Interviewer: The target is the molybdopterin synthase catalytic subunit from a Verrucomicrobiota bacterium.

Target sequence: MERMANSVCEVLLTEACLEAPARDVDLTAGAVVDFWGAVRGLEDGRQIEGIEYEAHRAMAEHQLGLVAEAAVKKFRLEQVIVYHRIGFVGTGEASLFLRVGAEHRAAGFEASQWIVDELKRRVPIWKRPKFKIDNRPVAEAEHRQMHTGLASRRGRRLQLRR

Starting binder sequence: QELKLSNLEAMNAILDILPPNLWDKLWDFLDENKDKEKSTETYEYKGYKIKVIQKLTKDKTKNEITITAKKGDEIIKPTYYKDIKDDDQ

The two are predicted to dock like this:
């Protein structure tokens, strides 16, 4: 028993680049859905080099496990794998990998969305964008104070305050 | 005497104090009350008095969450924001 995950759920926080695990040849799932959450190149219209992900490992692992187990019950899944990267994740790299094994595709897609939504809601993983040295907005000439300012200030006020 | 930590370091310090079952209660409290204008809950553990305050932002898109852990003169008080609706899909 090298792992605390049960035979259906596997959760991992890792600093390593994410790779899809090999398919389990013994699964009878009719649908397997792989979802990759990748780091975008823009944050509030400003170019970023990537995002620094920070977590309280014990609490984040606990909450990841609860979400995965709840999904298995809710959607009667055959497999849930959740890998979340911590540390610096560059633009274009994945911060999240999710695999859902289900008997049929409808449950697979529905569970995948539900899991991602729950992870973002409950799991204490914090992100800090690392802006490029030239940190002016990409479309500065199109920057309207009301539109850009409101969305940026509300969405990232605490996490980006300096 | 008040400890001045970064919000992340302060949050991690609180999470180091809490046992798993209190973590679960804290998350359930925040989830159950995410749409309320303001809610408050307290916990006690190992001499710490832990107070959680949730406030809905004026635009109703986020919760402002403050957790205070106090033991004697030691005070840890991080604040963070959590989106109620996630549009990062």
């Amino acid at each position: 028993m090298e792992r605390m995950a049960n035979s259906v759920c596997e959760v991992l926080l890792t600093e390593a680049c994410l790779e899809a695990p090999a398919r389990d040849v013994d699964l009878t799932a009719g649908a397997v859905v792989d979802f990759w959450g990748a780091v975008r190149g823009l944050e509030d219209g400003r170019q970023i080099e990537g995002i620094e992900y920070e977590a309280h490992r014990a609490m984040a692992e606990h909450q990841l496990g609860l979400v995965a187990e709840a999904a298995v019950k809710k959607f009667r899944l055959e497999q849930v794998i959740v890998y979340h990267r911590i540390g610096f994740v560059g633009t274009g790299e994945a911060s999240l990998f999710l695999r859902v094994g289900a008997e049929h595709r409808a449950a697979g897609f529905e569970a995948s969305q539900w899991i991602v939504d729950e992870l973002k809601r409950r799991v204490p993983i914090w992100k800090r964008p690392k802006f490029k040295i030239d940190n002016r907005p990409v479309a500065e000439a199109e920057h309207r104070q009301m539109h850009t300012g409101l969305a940026s200030r509300r969405g990232r006020r605490l996490q980006l305050r300096r | 005497q008040e400890l001045k930590l970064s919000n992340l370091e302060a949050m991690n310090a609180i999470l180091d104090i809490l046992p798993p079952n209190l973590w679960d209660k804290l998350w359930d409290f925040l989830d159950e009350n995410k749409d309320k204008e303001k809610s408050t809950e307290t916990y006690e553990y190992k001499g710490y008095k832990i107070k959680v305050i949730q406030k809905l932002t004026k635009d109703k898109t986020k919760n402002e969450i403050t957790i205070t852990a106090k033991k004697g003169d030691e005070i840890i008080k991080p604040t963070y924001y959590k989106d109620i609706k996630d549009d990062d899909q």

Designer: Every structure and outcome here is a model's prediction, plausible but never measured.

Interviewer: The first round changes the binder's Asp28 to Arg and Asp31 to Asn, in its second helix. They form salt bridges with target Arg122 and Arg121, respectively. Does predicted affinity go up or down?

Designer: Down, and the model cannot place the binder reliably. Removing two acids and adding a positive charge probably suits these arginines poorly.

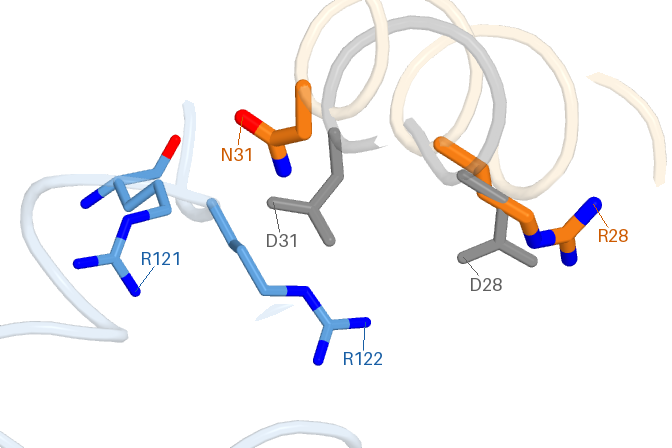
Asp28 to Arg and Asp31 to Asn near target Arg121 and Arg122, with old side chains gray, new ones orange and target residues blue. Each close-up shows one of several predicted models, with close polar atoms joined by dashes; the description keeps to bonds found in a majority of the models.

Interviewer: Take Asp24 to His and Thr57 to Asp. Asp24 hydrogen-bonds to target His62, while Thr57 has no steady partner. Would the modelled complex be more or less stable?

Designer: Less stable, with no dependable pose. Losing that hydrogen bond may contribute.

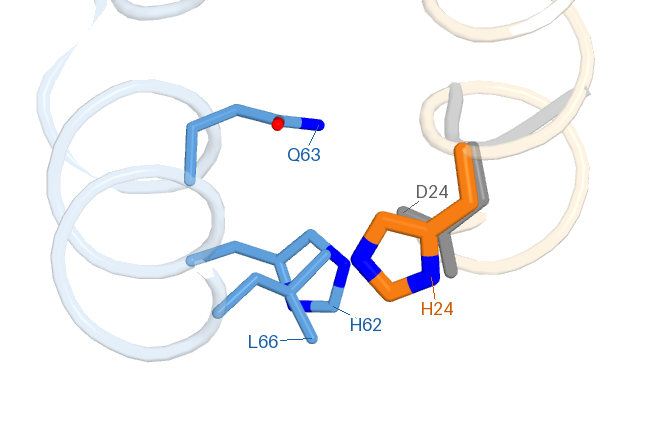
Asp24 to His near target His62, Gln63 and Leu66.

Interviewer: Met11, in the first helix, rests against target Trp126, and Asp86 against target Lys120. Is predicted binding lower or higher after Met11 to Pro and Asp86 to Thr?

Designer: Lower, and the placement is uncertain. Proline lacks a backbone NH and may disrupt the helix.

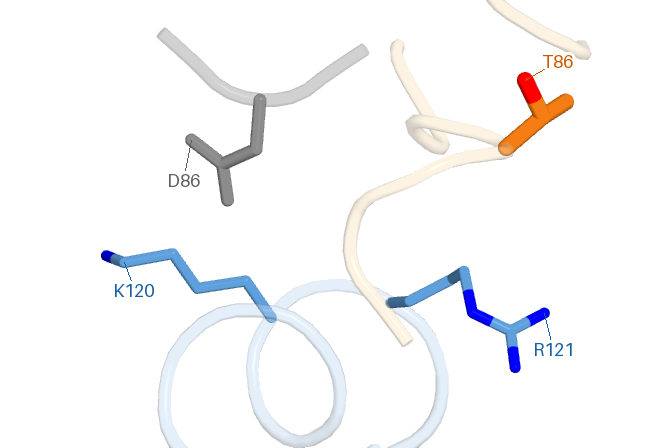
Asp86 to Thr near target Lys120 and Arg121.

Interviewer: What is your view of Asp16 to Asn with Asp31 to Met? Asp16 hydrogen-bonds to target His56, and Asp31 pairs with target Arg121. Expected affinity up or down?

Designer: Down, without a trustworthy pose. Methionine cannot keep the salt bridge, though either edit could be responsible.

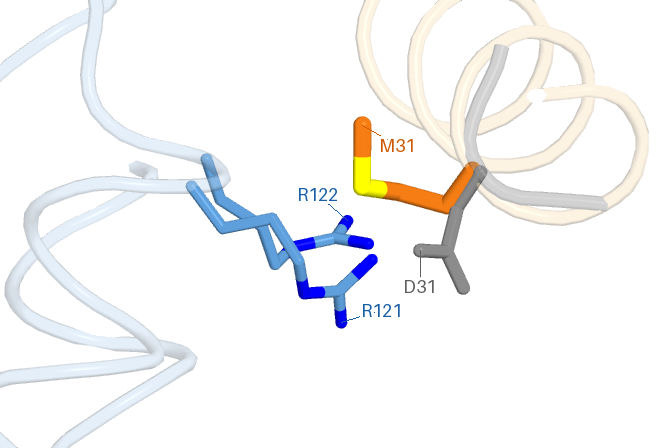
Asp31 to Met near target Arg121 and Arg122.

Interviewer: Leu15 lies against target His56 and Met59, and Asp24 bonds to target His62. Would Leu15 to Thr and Asp24 to Gln make the predicted complex more or less stable?

Designer: Less stable, with no settled arrangement, so the starting design remains the running best. Threonine may offer too little nonpolar surface.

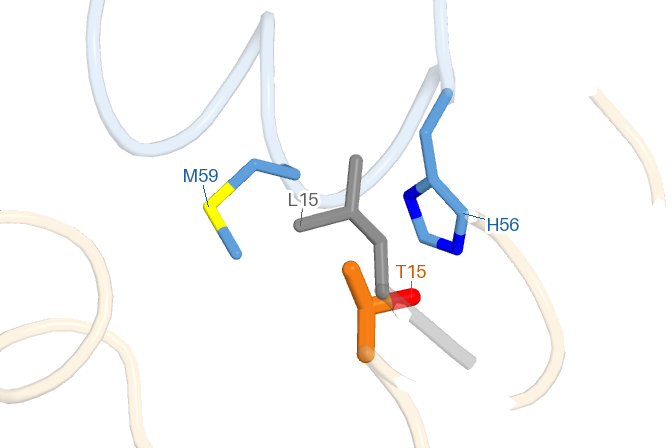
Leu15 to Thr near target His56 and Met59.

Interviewer: Now Leu15 to Phe and Trp27 to Thr. Leu15 meets target His56 and Met59, and Trp27 covers target Met59, Gln63 and Pro124. Is modelled binding lower or higher?

Designer: Far higher, and both edits enter the running best. The binder shifts. Phe15 keeps leucine's partners and adds target Pro124 and Trp126, while Thr27 hydrogen-bonds to target Arg122. The binder's Trp23 gains a hydrogen bond to that arginine's backbone. Perhaps removing one bulky ring lets the other settle onto this nonpolar patch, but neither edit can take sole credit.

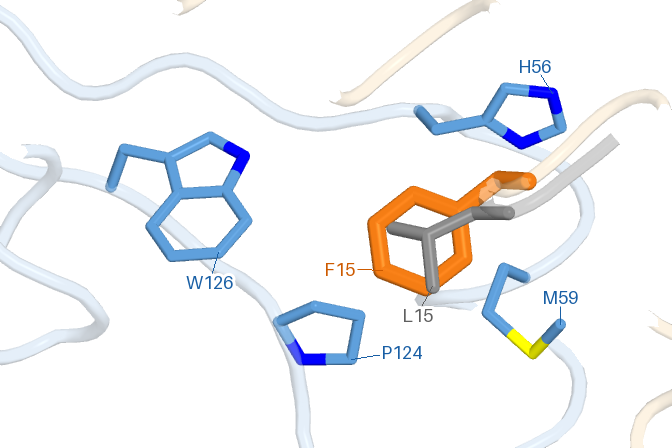
Leu15 to Phe near target His56, Met59, Pro124 and Trp126.

Interviewer: Consider Lys62 to Ile and Lys82 to Pro, both in binder strands. Lys62 has no steady partner, and Lys82 hydrogen-bonds to target Arg121's backbone. Do they push predicted affinity up or down?

Designer: Sharply down. The binder sits differently, with Pro82 only grazing target Trp126 and Ile62 making no lasting contact. Proline loses the hydrogen bond and may distort the strand.

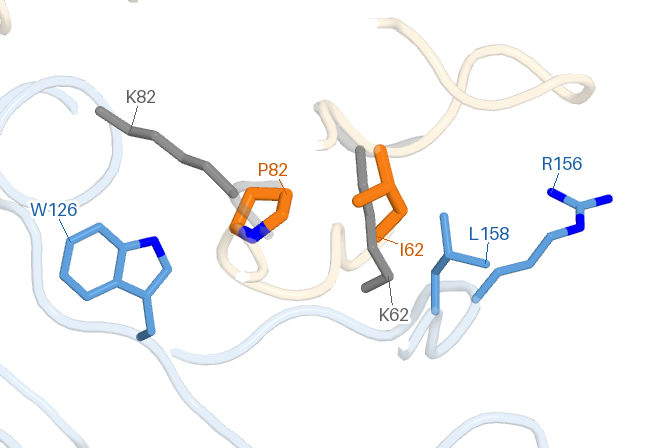
Lys82 to Pro and Lys62 to Ile, with target Trp126, Arg156 and Leu158.

Interviewer: Suppose Trp23 to Phe and Asp73 to Glu go in. Trp23 touches target Met59, Gln63 and Pro124 and bonds to Arg122's backbone. Asp73 has no regular partner. Is the modelled complex more or less stable?

Designer: Less stable. Phe23 touches all four residues but has no ring NH for the hydrogen bond, a likely cost. The binder shifts, taking its Phe15 and Pro20 off target Met59.

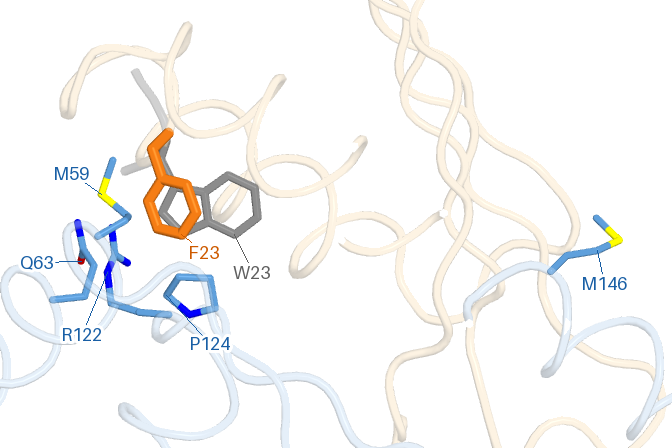
Trp23 to Phe near target Met59, Gln63, Arg122, Pro124 and Met146.

Interviewer: Neither Glu2 nor Glu64 steadily touches the target. Is predicted binding lower or higher after Glu2 to Tyr and Glu64 to Val?

Designer: Essentially the same, and neither edit is kept. Tyr2 only brushes target Leu158 and Val64 finds no partner, so both seem peripheral.

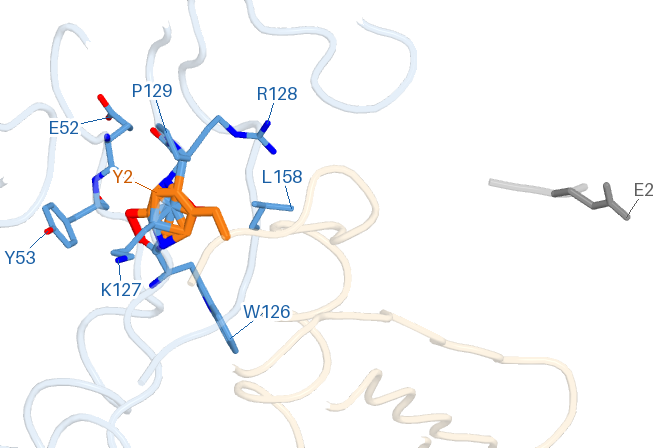
Glu2 to Tyr, with target Glu52, Tyr53, Trp126, Lys127, Arg128, Pro129 and Leu158.

Interviewer: How about Asp73 to Glu, in a loop, and Thr79 to Pro, in a strand? Neither old residue makes a lasting target contact. Expected affinity up or down?

Designer: Far down, with no reliable pose. The contacts don't explain it, but proline might disturb the strand carrying the binder's Tyr80 and Lys82.

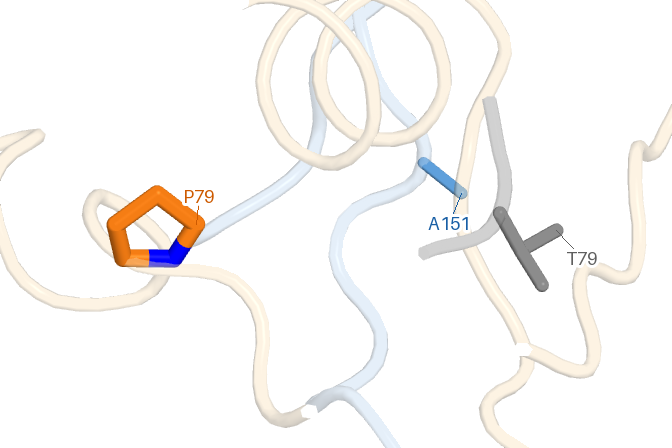
Thr79 to Pro, with target Ala151.

Interviewer: Phe15 spans target His56, Met59, Pro124 and Trp126, while Asp86 sits near the like-charged target Asp117. Would Phe15 to Val and Asp86 to Phe make the computed complex more or less stable?

Designer: Much less stable, and its geometry is uncertain. Valine is probably too short to span that patch, though Phe86 could also hurt.

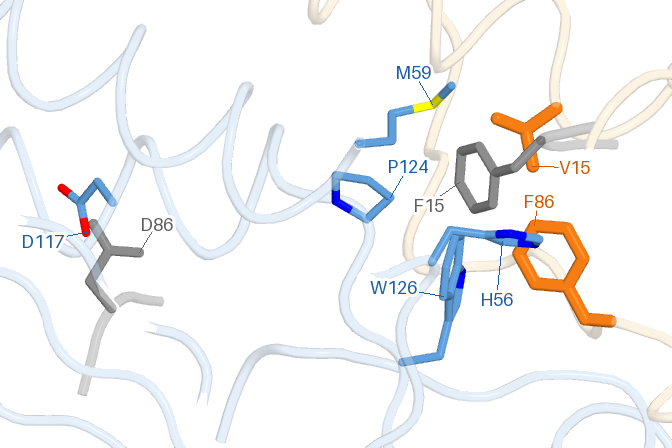
Phe15 to Val and Asp86 to Phe, with target His56, Met59, Asp117, Pro124 and Trp126.

Interviewer: Asn12 leans on target His56, and Asp24 now hydrogen-bonds to target Gln63. Is predicted binding lower or higher after Asn12 to Gln and Asp24 to Phe?

Designer: Higher, and both join the running best. The longer Gln12 hydrogen-bonds to His56. Phe24 lies against target Leu66 and Arg122, and its backbone bonds to that arginine. The pose shifts, and the binder's Asp86 pairs with target Lys127. A ring plausibly suits the leucine and the arginine's hydrocarbon stem, though the gain belongs to both edits together.

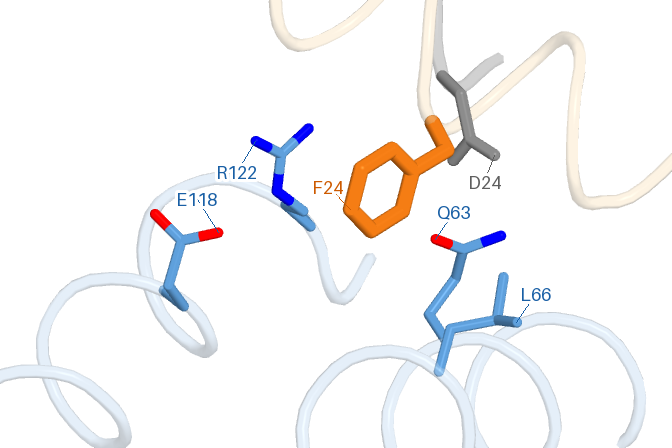
Asp24 to Phe near target Gln63, Leu66, Glu118 and Arg122.

Interviewer: I'd like your opinion on Ser6 to Tyr and Gln12 to Glu. Ser6 hydrogen-bonds to target Glu54, and Gln12 to target His56. Modelled affinity up or down?

Designer: Steeply down. Tyr6 has no steady contact, and Glu12 merely touches His56. The binder moves, and its Phe24 leaves target Leu66. The two lost hydrogen bonds may have held the first helix in position.

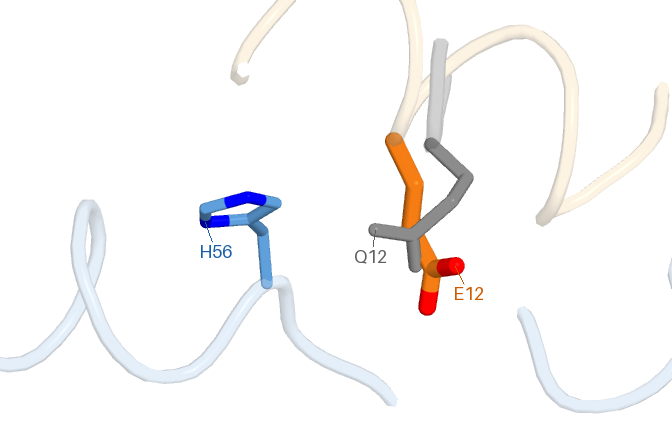
Gln12 to Glu beside target His56.

Interviewer: Asn7 rests on target Trp126, and Trp23 meets target Met59, Gln63 and Arg122's backbone. With Asn7 to Gly and Trp23 to Lys, is the predicted complex more or less stable?

Designer: Far less stable, with no convincing pose. Glycine may loosen the helix, and lysine puts a positive charge near Arg122 in place of a broad ring.

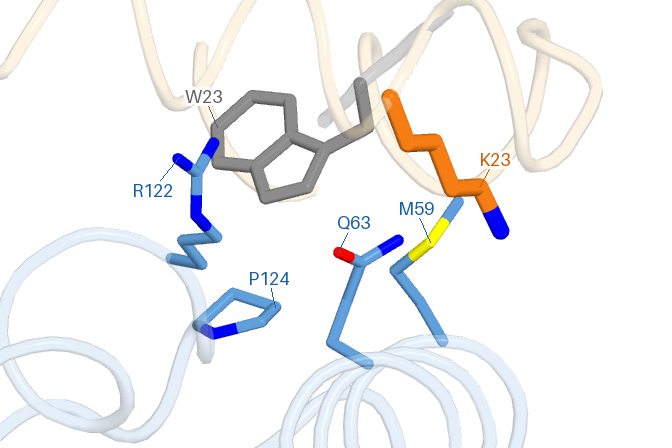
Trp23 to Lys near target Met59, Gln63, Arg122 and Pro124.

Interviewer: Then Leu18 to Met and Trp23 to Tyr. Leu18 grazes target Met59, and Trp23 has the contacts just described. Is expected binding lower or higher?

Designer: Lower. Met18 has no steady partner. Tyr23 touches target Met59, Gln63 and Pro124 but, like phenylalanine, misses the backbone bond, suggesting that a ring alone is insufficient. The binder shifts, and its Phe15 loses target Pro124 and Trp126.

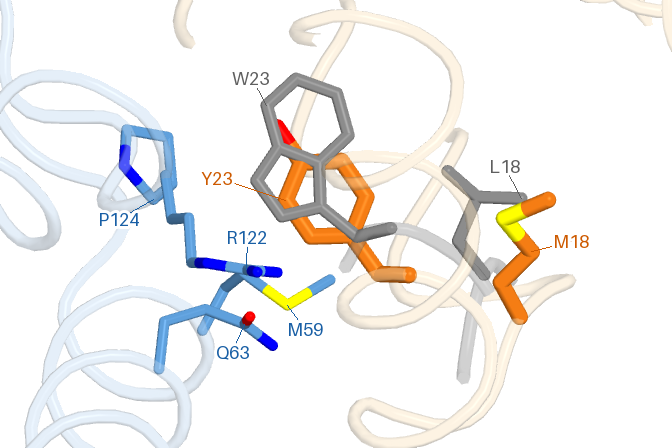
Trp23 to Tyr and Leu18 to Met, with target Met59, Gln63, Arg122 and Pro124.

Interviewer: Met11 sits against target Trp126, and Glu41 has no regular partner. Do Met11 to Arg and Glu41 to Lys push computed affinity up or down?

Designer: A long way down. Arg11 gains a salt bridge with target Glu54 but approaches the positive target Arg128 and no longer covers Trp126. The binder's Phe24 also slips off target Leu66. The new charge pair apparently cannot make up for these changes.

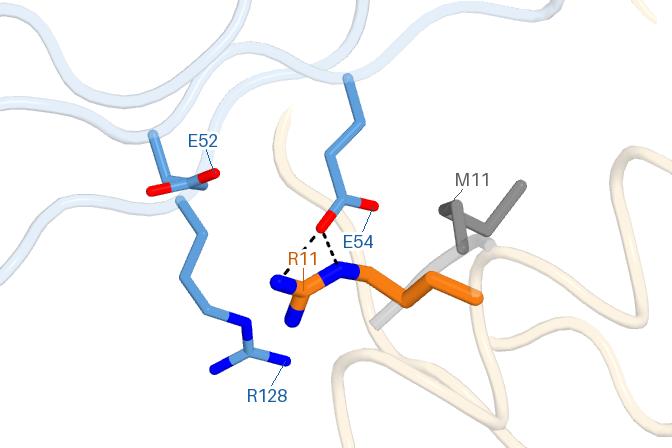
Met11 to Arg near target Glu52, Glu54 and Arg128.

Interviewer: Asn7 touches target Trp126, while Tyr81 has no steady target contact. Would Asn7 to Thr and Tyr81 to Arg make the modelled complex more or less stable?

Designer: Much less stable, and the binder cannot be placed with confidence. The contacts explain little, though Tyr81 might support the binder's own fold.

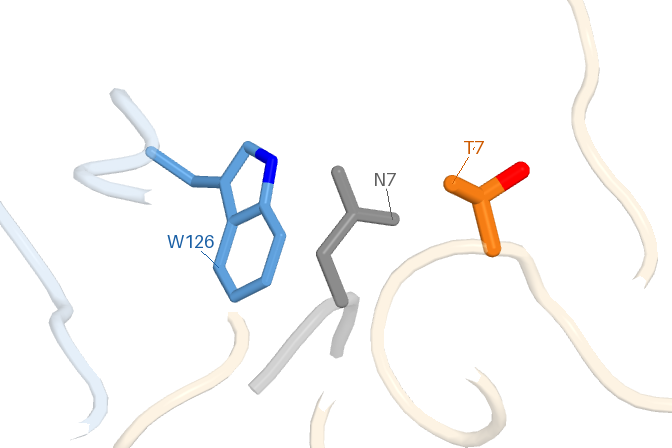
Asn7 to Thr beside target Trp126.

Interviewer: Which design is best overall?

Designer: The one carrying Asn12 to Gln, Leu15 to Phe, Asp24 to Phe and Trp27 to Thr. It is predicted to bind far better than the start, with a confidently modelled interface.

Final binder sequence: QELKLSNLEAMQAIFDILPPNLWFKLTDFLDENKDKEKSTETYEYKGYKIKVIQKLTKDKTKNEITITAKKGDEIIKPTYYKDIKDDDQ

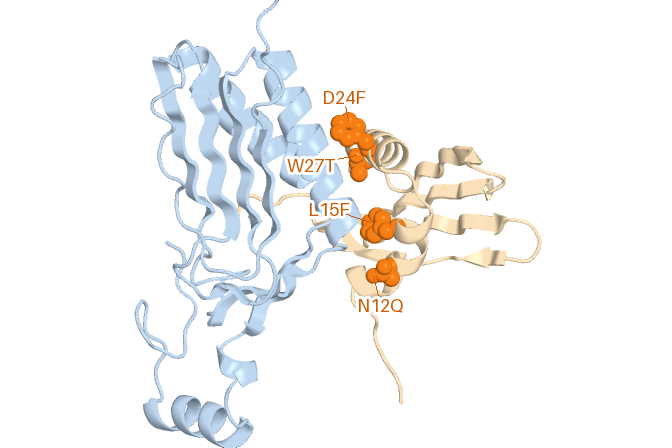
The final complex, with the target pale blue, the binder pale orange and side chains that differ from the start as orange spheres.

Interviewer: What does this target want from a binder?

Designer: The edits came in pairs, so single positions are inferences. The predictions favor nonpolar cover over target Met59, Pro124 and Trp126, supplied by the binder's Phe15 and Met11, with Phe24 against target Leu66. Position 23 seems to need tryptophan, which combines a broad ring with a hydrogen bond to target Arg122's backbone, and position 27 suits a small polar residue.

Around that core, they favor hydrogen bonds from Ser6 to target Glu54, from Gln12 and Asp16 to target His56, and from Lys82 to the target's backbone. The binder's acidic Asp28, Asp31, Asp86 and Asp88 complement target Arg122, Arg121, Lys120, Lys127 and Arg40.

They disfavor shrinking position 15, replacing Trp23 or Asn7, placing positive charges beside the target's arginines, and introducing proline into the first helix or the contacting strand.